Designing an antibody Fv against a Lachnospiraceae multidrug transporter

This site on a Lachnospiraceae multidrug transporter posed a problem of mixed charge. Acidic and basic side chains lay across helices and loops with little hydrophobic surface between them, so a binder had to compensate for the water it stripped from both.

Target sequence: MDIRKQDWKLFREKVPEWQELYMEKLLKQYIALLSDESSYASKRFWKLDEKIKKDKRTPGVQLQLDKSEMEIDTAHLIMDGAITLDDLSDFSKEFQDTVNSLIERFN

Starting Fv: VH: EVQLVESGGGLVQPGGSLRLSCAASGFTISNTRIHWVRQAPGKGLEWVAKIYPGGGSTYYADSVKGRFTISADTSKNTAYLQMNSLRAEDTAVYYCSRRDDGIHVGGFAYWGQGTLVTVSS VL: DIQMTQSPSSLSASVGDRVTITCRASQDIDDLLAWYQQKPGKAPKLLIYSADTLQSGVPSRFSGSRSGTDFTLTISSLQPEDFATYYCQQLFDGPPWTFGQGTKVEIK

The predicted pose of the binder on its target:
Amino acid sequence: MDIRKQDWKLFREKVPEWQELYMEKLLKQYIALLSDESSYASKRFWKLDEKIKKDKRTPGVQLQLDKSEMEIDTAHLIMDGAITLDDLSDFSKEFQDTVNSLIERFN
Amino acid sequence: EVQLVESGGGLVQPGGSLRLSCAASGFTISNTRIHWVRQAPGKGLEWVAKIYPGGGSTYYADSVKGRFTISADTSKNTAYLQMNSLRAEDTAVYYCSRRDDGIHVGGFAYWGQGTLVTVSS
Amino acid sequence: DIQMTQSPSSLSASVGDRVTITCRASQDIDDLLAWYQQKPGKAPKLLIYSADTLQSGVPSRFSGSRSGTDFTLTISSLQPEDFATYYCQQLFDGPPWTFGQGTKVEIK
């Protein structure tokens, strides 16, 4: 199994785990938003609706996995704050370097 | 409701050009990948091209590289397949398709009804 | 490119029969295989993804299985609406995301 094929298998294993942890963080943000009684209930309700709609469109919540784009998707996950570069420690050095270069190019 | 509608097919002479459209509704194409898949009369399915507008990437089958260009206009929620230097073997029904994005490695769950391209003298 | 070889290329069957179609990958593709049904003049319809998981709305008489690089689509009791051409497709490594050549299921 070549190095990129190994990274592809690892990517398919990691993304569901990353998304689960990220969505746990999102749930905490929703609870804090709903618990802020300095804001009217109607404002909290509609702010939550807007936030969920936005979050659903991010790769930390929904992501179609494709070997040809796994480095791009990983860069987006990092830029969105769903994961960090440290989360890539088990991936090949080549994968990590490619993701890092993509983050620099997208900035 | 997710819908894809192809248009722009027709009869064209070898060496000619044709532009196909794939109008999407029920989702935003900037957030997904759009594929073209073709089927020659009486033959099987052949993947042709993919675009990911949000990532700025395009991909092509070897049989069409250099002749076909896939593009998208996100303001019209429409993908396009520009076909140049057409050959008889490009004669096919052309489908646009989208994978199921609720599944990490989902199949091609959404298809248009196809548009026929005939390349003949 | 990953080649997907289906067998048989066609078969004849009666309503109520158990029908089995196979698809072999030229290399390991894990379980990343889909099955499609196509009727004349219609777009393909996704039946199964991930080798054995039914797409929403697909009848339970359809099932998929995997043994290494060999994949099987089974129709447990063929119905009149099941006469069609069936395609497998690998979703492991593209471009291209390669289809099998198809299996036509005809009325006996």

All structures and outcomes here reflect a structure prediction model's view, not laboratory measurements. Numbering is sequential along each chain. Binder residues are marked VH or VL, and unmarked residues belong to the target.

Step 1. VH T32S removed a methyl group from a CDR-H1 residue with no consistent target contact. Predicted binding was essentially unchanged, and the starting Fv remained the current lead. Serine found no steady partner either, which probably explains the indifference.

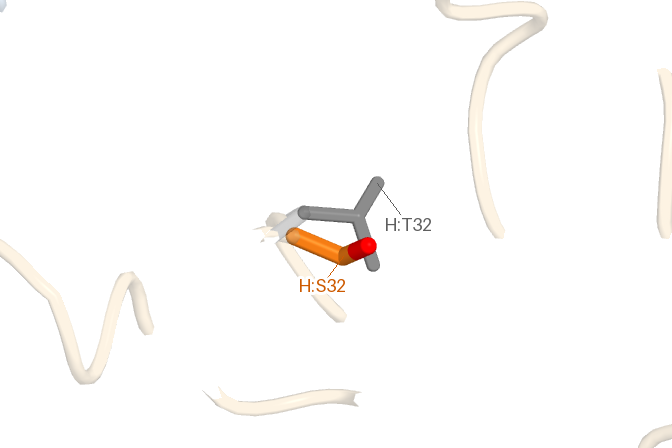
VH T32S, with no target residue near enough to draw; close-ups show old side chains gray, new ones orange and target residues blue. Only one of the repeated predictions is pictured each time, with dashes for its possible hydrogen bonds; the text counts only contacts that most of the models share.

Step 2. VH R33L in CDR-H1 came with VH H104I in CDR-H3. The arginine had formed salt bridges with E69 and D73, while the histidine lay against P16 and L65 and hydrogen-bonded to Q19 and, backbone to backbone, L65. By the model, the variant was far less likely to bind. It could not be placed reliably. Losing a cation beside the acids was a plausible cause, though neither replacement was tested alone.

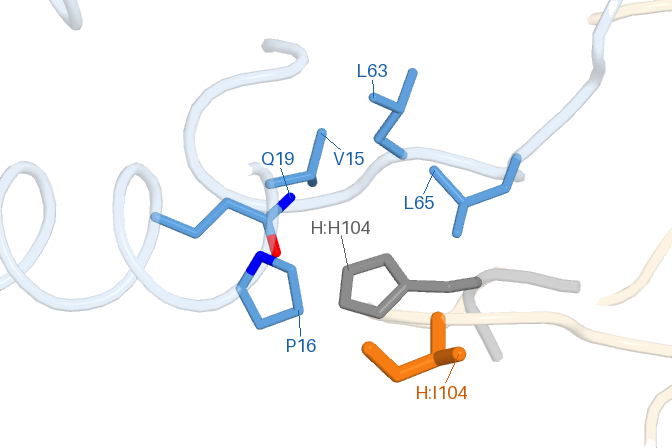
VH H104I with target V15, P16, Q19, L63 and L65.

Step 3. VH N31V changed a CDR-H1 residue that grazed R57, and VL D93S removed a CDR-L3 carboxylate paired with K67. Predicted binding was much weaker. No dependable pose emerged, so the lost charge pair was only a suspect.

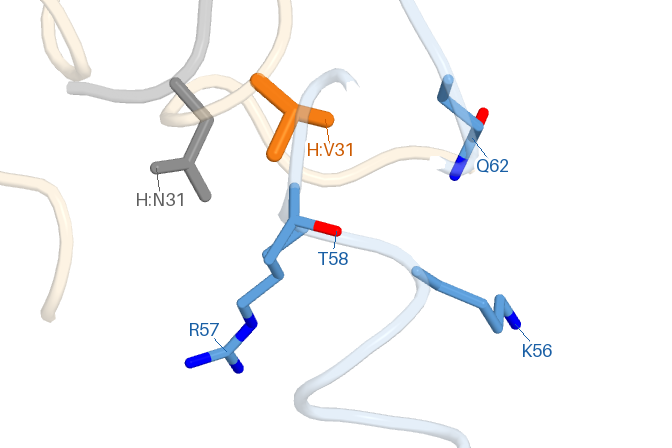
VH N31V with target K56, R57, T58 and Q62.

Step 4. VL F92Y added a hydroxyl to a CDR-L3 residue that rested against K5 and W8, its backbone hydrogen-bonded to W8. The model found binding about as likely as before, and the replacement was set aside. Tyrosine kept those contacts, suggesting that either ring suited the spot.

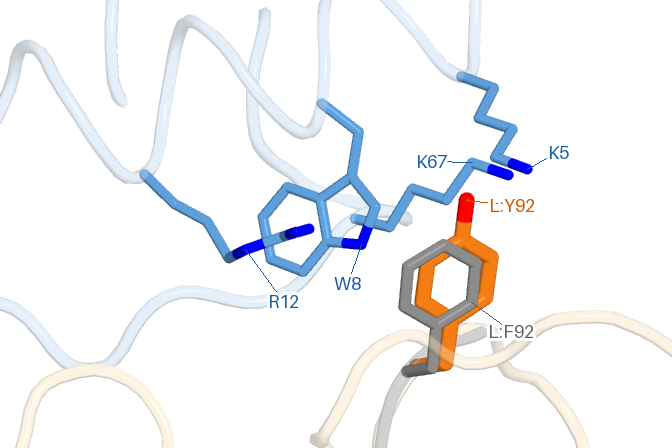
VL F92Y with target K5, W8, R12 and K67.

Step 5. VH S57R replaced a CDR-H2 serine that hydrogen-bonded to E69. Predicted binding held level, leaving the current lead in place. Arginine formed a salt bridge with E69 and reached I72, but VH V105 lost contact with L65. The cost of ordering a long side chain may have offset the gains.

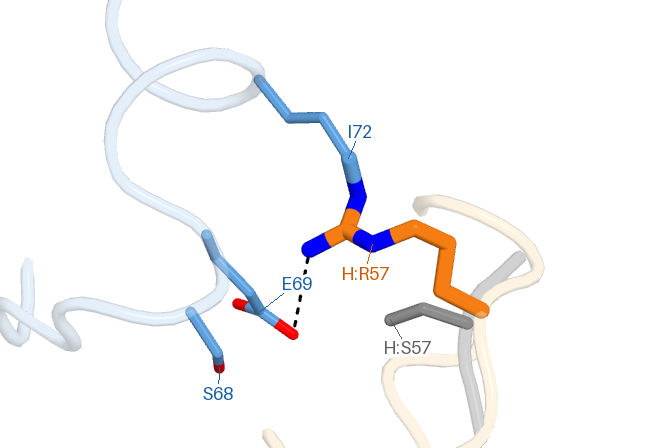
VH S57R with target S68, E69 and I72.

Step 6. VH S57T gave the same serine, the partner of E69, a methyl group. This was predicted to strengthen binding, and the variant became the current lead. The hydrogen bond persisted and VL W97 lost contact with D66, so the contacts did not explain the gain. Branching perhaps held the hydroxyl in a useful orientation.

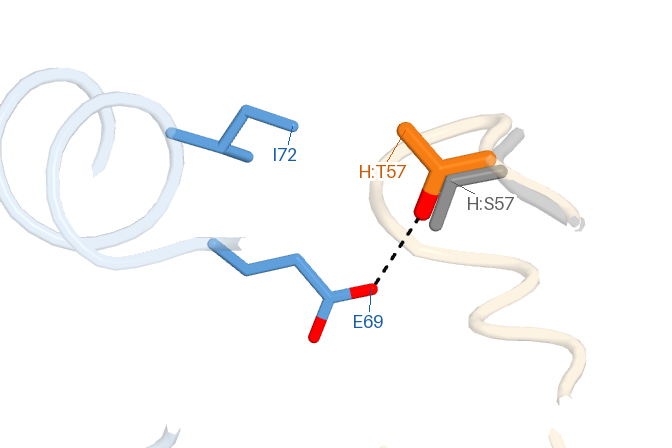
VH S57T with target E69 and I72.

Step 7. VH N31S, VH R33K and VL F92Y arrived together. The old residues had, respectively, brushed R57, paired with E69 and D73, and leaned on K5 and W8. Predicted binding was stronger, and all three were carried forward. Serine and tyrosine behaved like their predecessors, while lysine kept the D73 salt bridge and traded the E69 bridge for a hydrogen bond to the Q64 backbone. That new anchor may have helped, but its effect was not isolated.

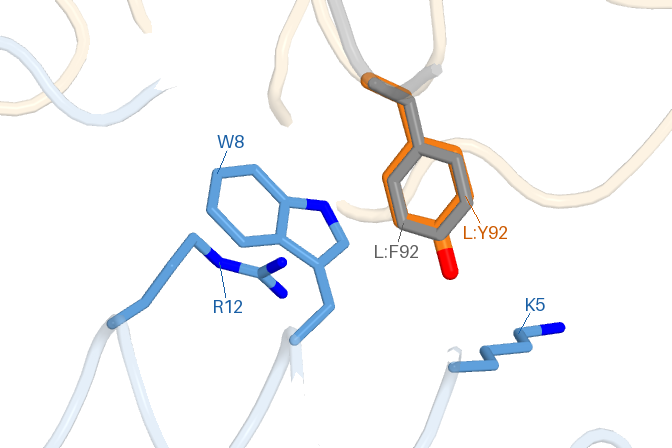
VL F92Y with target K5, W8 and R12.

Step 8. VH Y52F removed the hydroxyl from a CDR-H2 ring lying against E69, and VH G102P stiffened CDR-H3 where it skimmed Q62. The pair was less likely to bind, by the model. Phenylalanine touched E69, I72 and H76, and proline settled against Q62, while VL Y92 lost K5. Either the missing hydroxyl or the constrained loop could have outweighed the added packing.

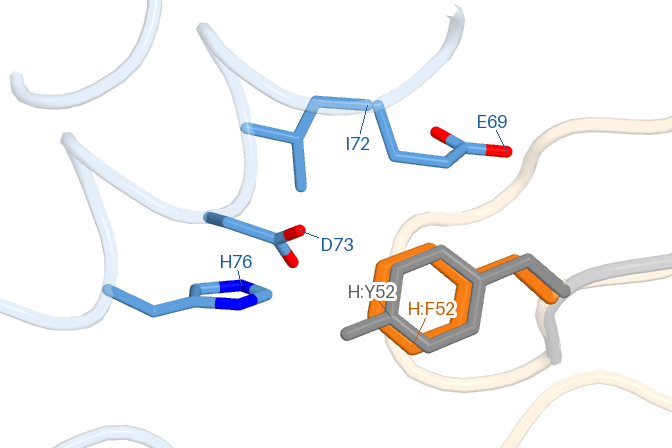
VH Y52F with target E69, I72, D73 and H76.

Step 9. VH Y52G deleted the whole side chain beside E69. Predicted binding weakened. Glycine made no lasting contact, and although salt bridges formed elsewhere, VH K50, VH T57 and VH Y59 lost hydrogen bonds to S68 or E69. The tyrosine probably helped organize its neighbors.

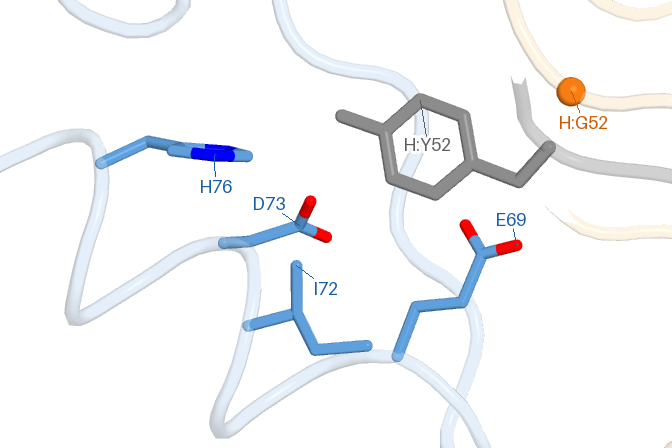
VH Y52G with target E69, I72, D73 and H76.

Step 10. VL D30T neutralized the CDR-L1 partner in a salt bridge with R12. The model rated binding less likely. Threonine hardly reached R12, and VL L32 lost its contact there too, suggesting that the carboxylate both attracted the arginine and positioned it for packing.

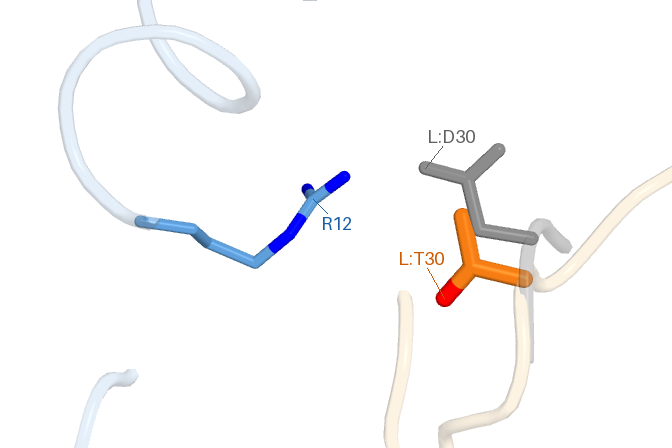
VL D30T with target R12.

Step 11. VH Y52R and VH Y59R in CDR-H2 were combined with VH D100P in CDR-H3. Both tyrosines had contacted E69, the latter also holding S68, and the aspartate had grazed Q64. Together they were predicted to weaken binding greatly. VH R52 paired with E69 and D73, VH R59 touched S68, and the VH P100 backbone bonded to Q64. However, the pose shifted and VH H104 lost interactions with P16, Q19 and L65. Extra salt bridges apparently could not repay the disturbed fit.

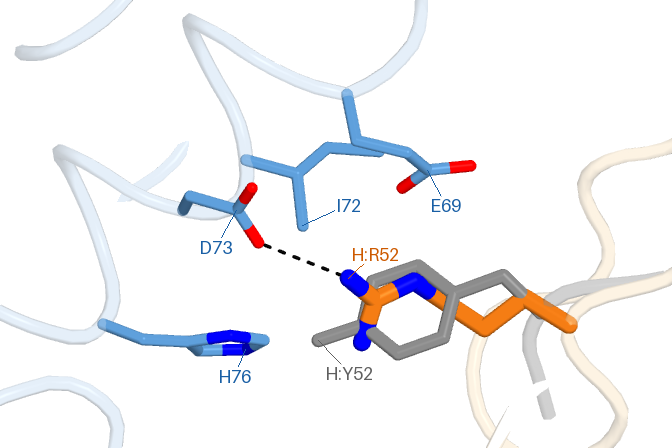
VH Y52R with target E69, I72, D73 and H76.

Step 12. VH R99F altered a CDR-H3 contact with Q64, VL Y92R replaced the ring against K5 and W8, and VL D93I removed the acid facing K67. Binding became far less likely, by the model. With no trustworthy pose, the cause stayed unclear, though making CDR-L3 more positive beside target lysines was plausibly unfavorable.

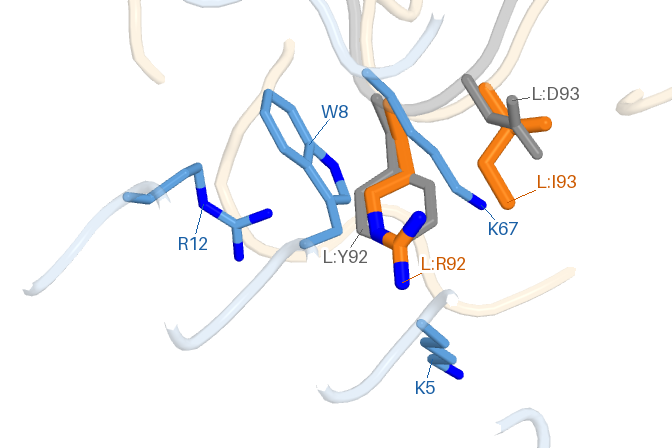
VL Y92R and VL D93I, laid onto the earlier design's pose, with target K5, W8, R12 and K67.

Step 13. VH T32S returned alongside VH G54R in CDR-H2. The threonine had lacked a steady partner, and the glycine had only just reached H76. Predicted binding strengthened, making this the current lead. Arginine lay along H76 and formed a salt bridge with D80, while serine brushed Q64. Elsewhere, VH K33 gained contacts with Q64 and D66, and VH H104 left P16 and Q19. Since VH T32S alone had been neutral in the starting Fv, arginine was the likelier contributor.

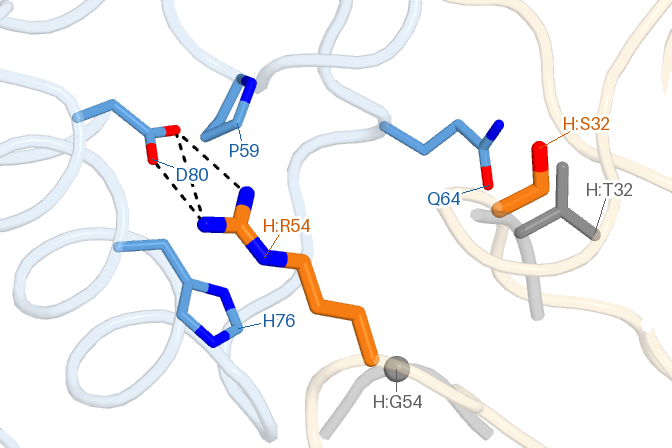
VH G54R and VH T32S with target P59, Q64, H76 and D80.

Step 14. VH H104K replaced a histidine that by then only skimmed L65. The variant was more likely to bind, by the model, and was kept. Lysine touched L65 just as lightly, so direct contacts offered no explanation.

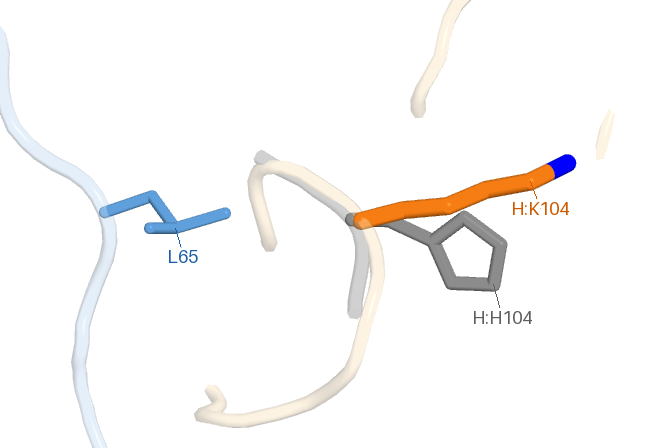
VH H104K with target L65.

Step 15. VH Y52M replaced a tyrosine that now rested against E69 and H76 and hydrogen-bonded to D73 and H76. Predicted binding was weaker. Methionine contacted E69 and I72 without those hydrogen bonds, and VH T57 lost its bond to E69. A need for both ring and hydroxyl would fit every variant tried here.

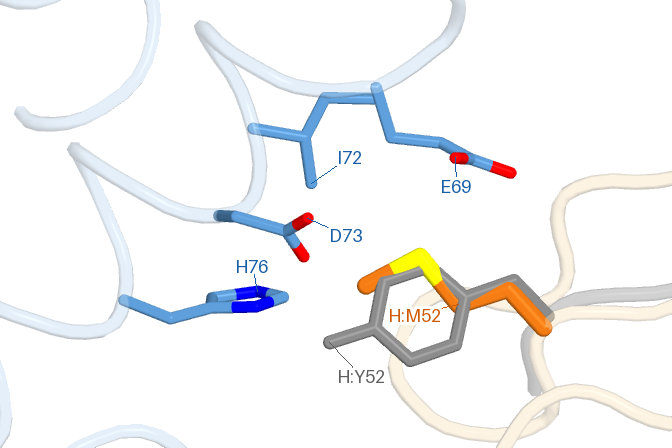
VH Y52M with target E69, I72, D73 and H76.

Step 16. VH S32P put proline at a CDR-H1 position in light contact with Q64. This was predicted to weaken binding sharply. Proline still brushed Q64, but VH K33 lost its packing there and VH Y52 let go of H76, despite new contacts elsewhere. Threonine and serine had both been tolerated, so proline's backbone constraint was the likely problem.

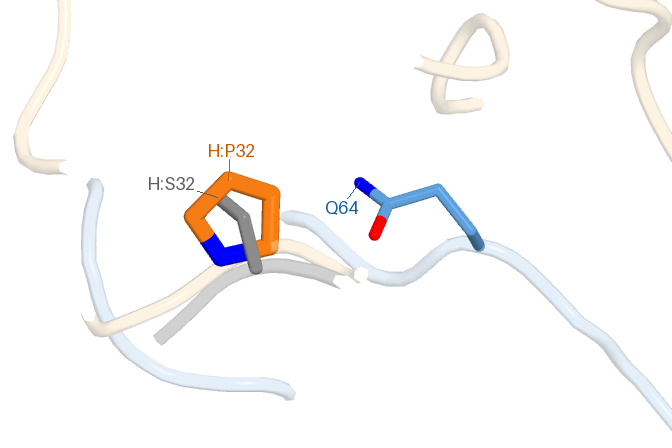
VH S32P with target Q64.

Step 17. VH K50T in CDR-H2 accompanied VL L91S and VL D93L in CDR-L3. The lysine had bridged D66 and E69 and hydrogen-bonded to S68, the leucine had grazed W8, and the aspartate had paired with K67. The model judged binding much less likely and gave no reliable placement. Removing charge partners from both chains probably hurt, although individual effects could not be separated.

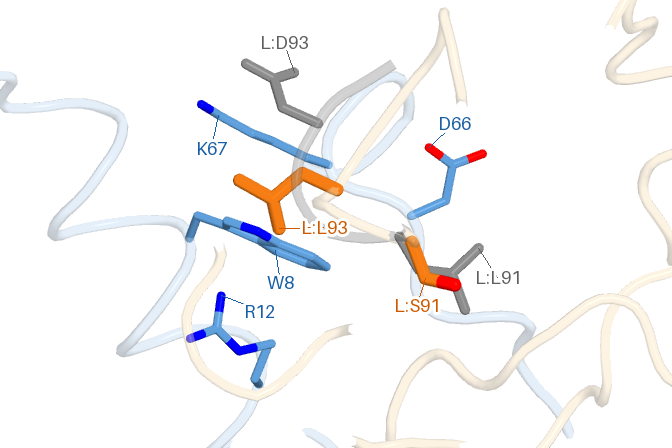
VL D93L and VL L91S, laid onto the earlier design's pose, with target W8, R12, D66 and K67.

The best design was the one from step 14, carrying VH N31S, VH T32S, VH R33K, VH G54R, VH S57T, VH H104K and VL F92Y. Its predicted binding was far stronger than that of the starting Fv, and its interface was modelled with confidence.

Final Fv: VH: EVQLVESGGGLVQPGGSLRLSCAASGFTISSSKIHWVRQAPGKGLEWVAKIYPRGGTTYYADSVKGRFTISADTSKNTAYLQMNSLRAEDTAVYYCSRRDDGIKVGGFAYWGQGTLVTVSS VL: DIQMTQSPSSLSASVGDRVTITCRASQDIDDLLAWYQQKPGKAPKLLIYSADTLQSGVPSRFSGSRSGTDFTLTISSLQPEDFATYYCQQLYDGPPWTFGQGTKVEIK

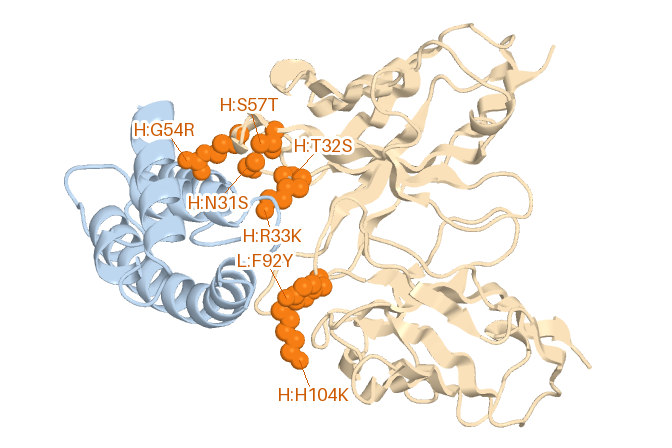
The final complex, with the target pale blue, the binder pale orange and side chains that differ from the start as orange spheres.

The predictions favored matching charge patch by patch. On the acidic side, that meant cations at VH 33, VH 50 and VH 54, facing D73, the D66 and E69 pair, and D80, respectively. On the basic side, it meant carboxylates at VL 30 and VL 93 for R12 and K67, though only VL 30 was tested alone. They also favored tyrosine at VH 52, threonine at VH 57 and an aromatic ring at VL 92 against W8. VH Y59 supported the contact with S68 and E69, and lysine was preferred at VH 104 for unclear reasons. The changes to avoid, by the model, were stripping charge partners, replacing VH Y52 and putting proline at VH 32. An added salt bridge did not by itself ensure stronger predicted binding.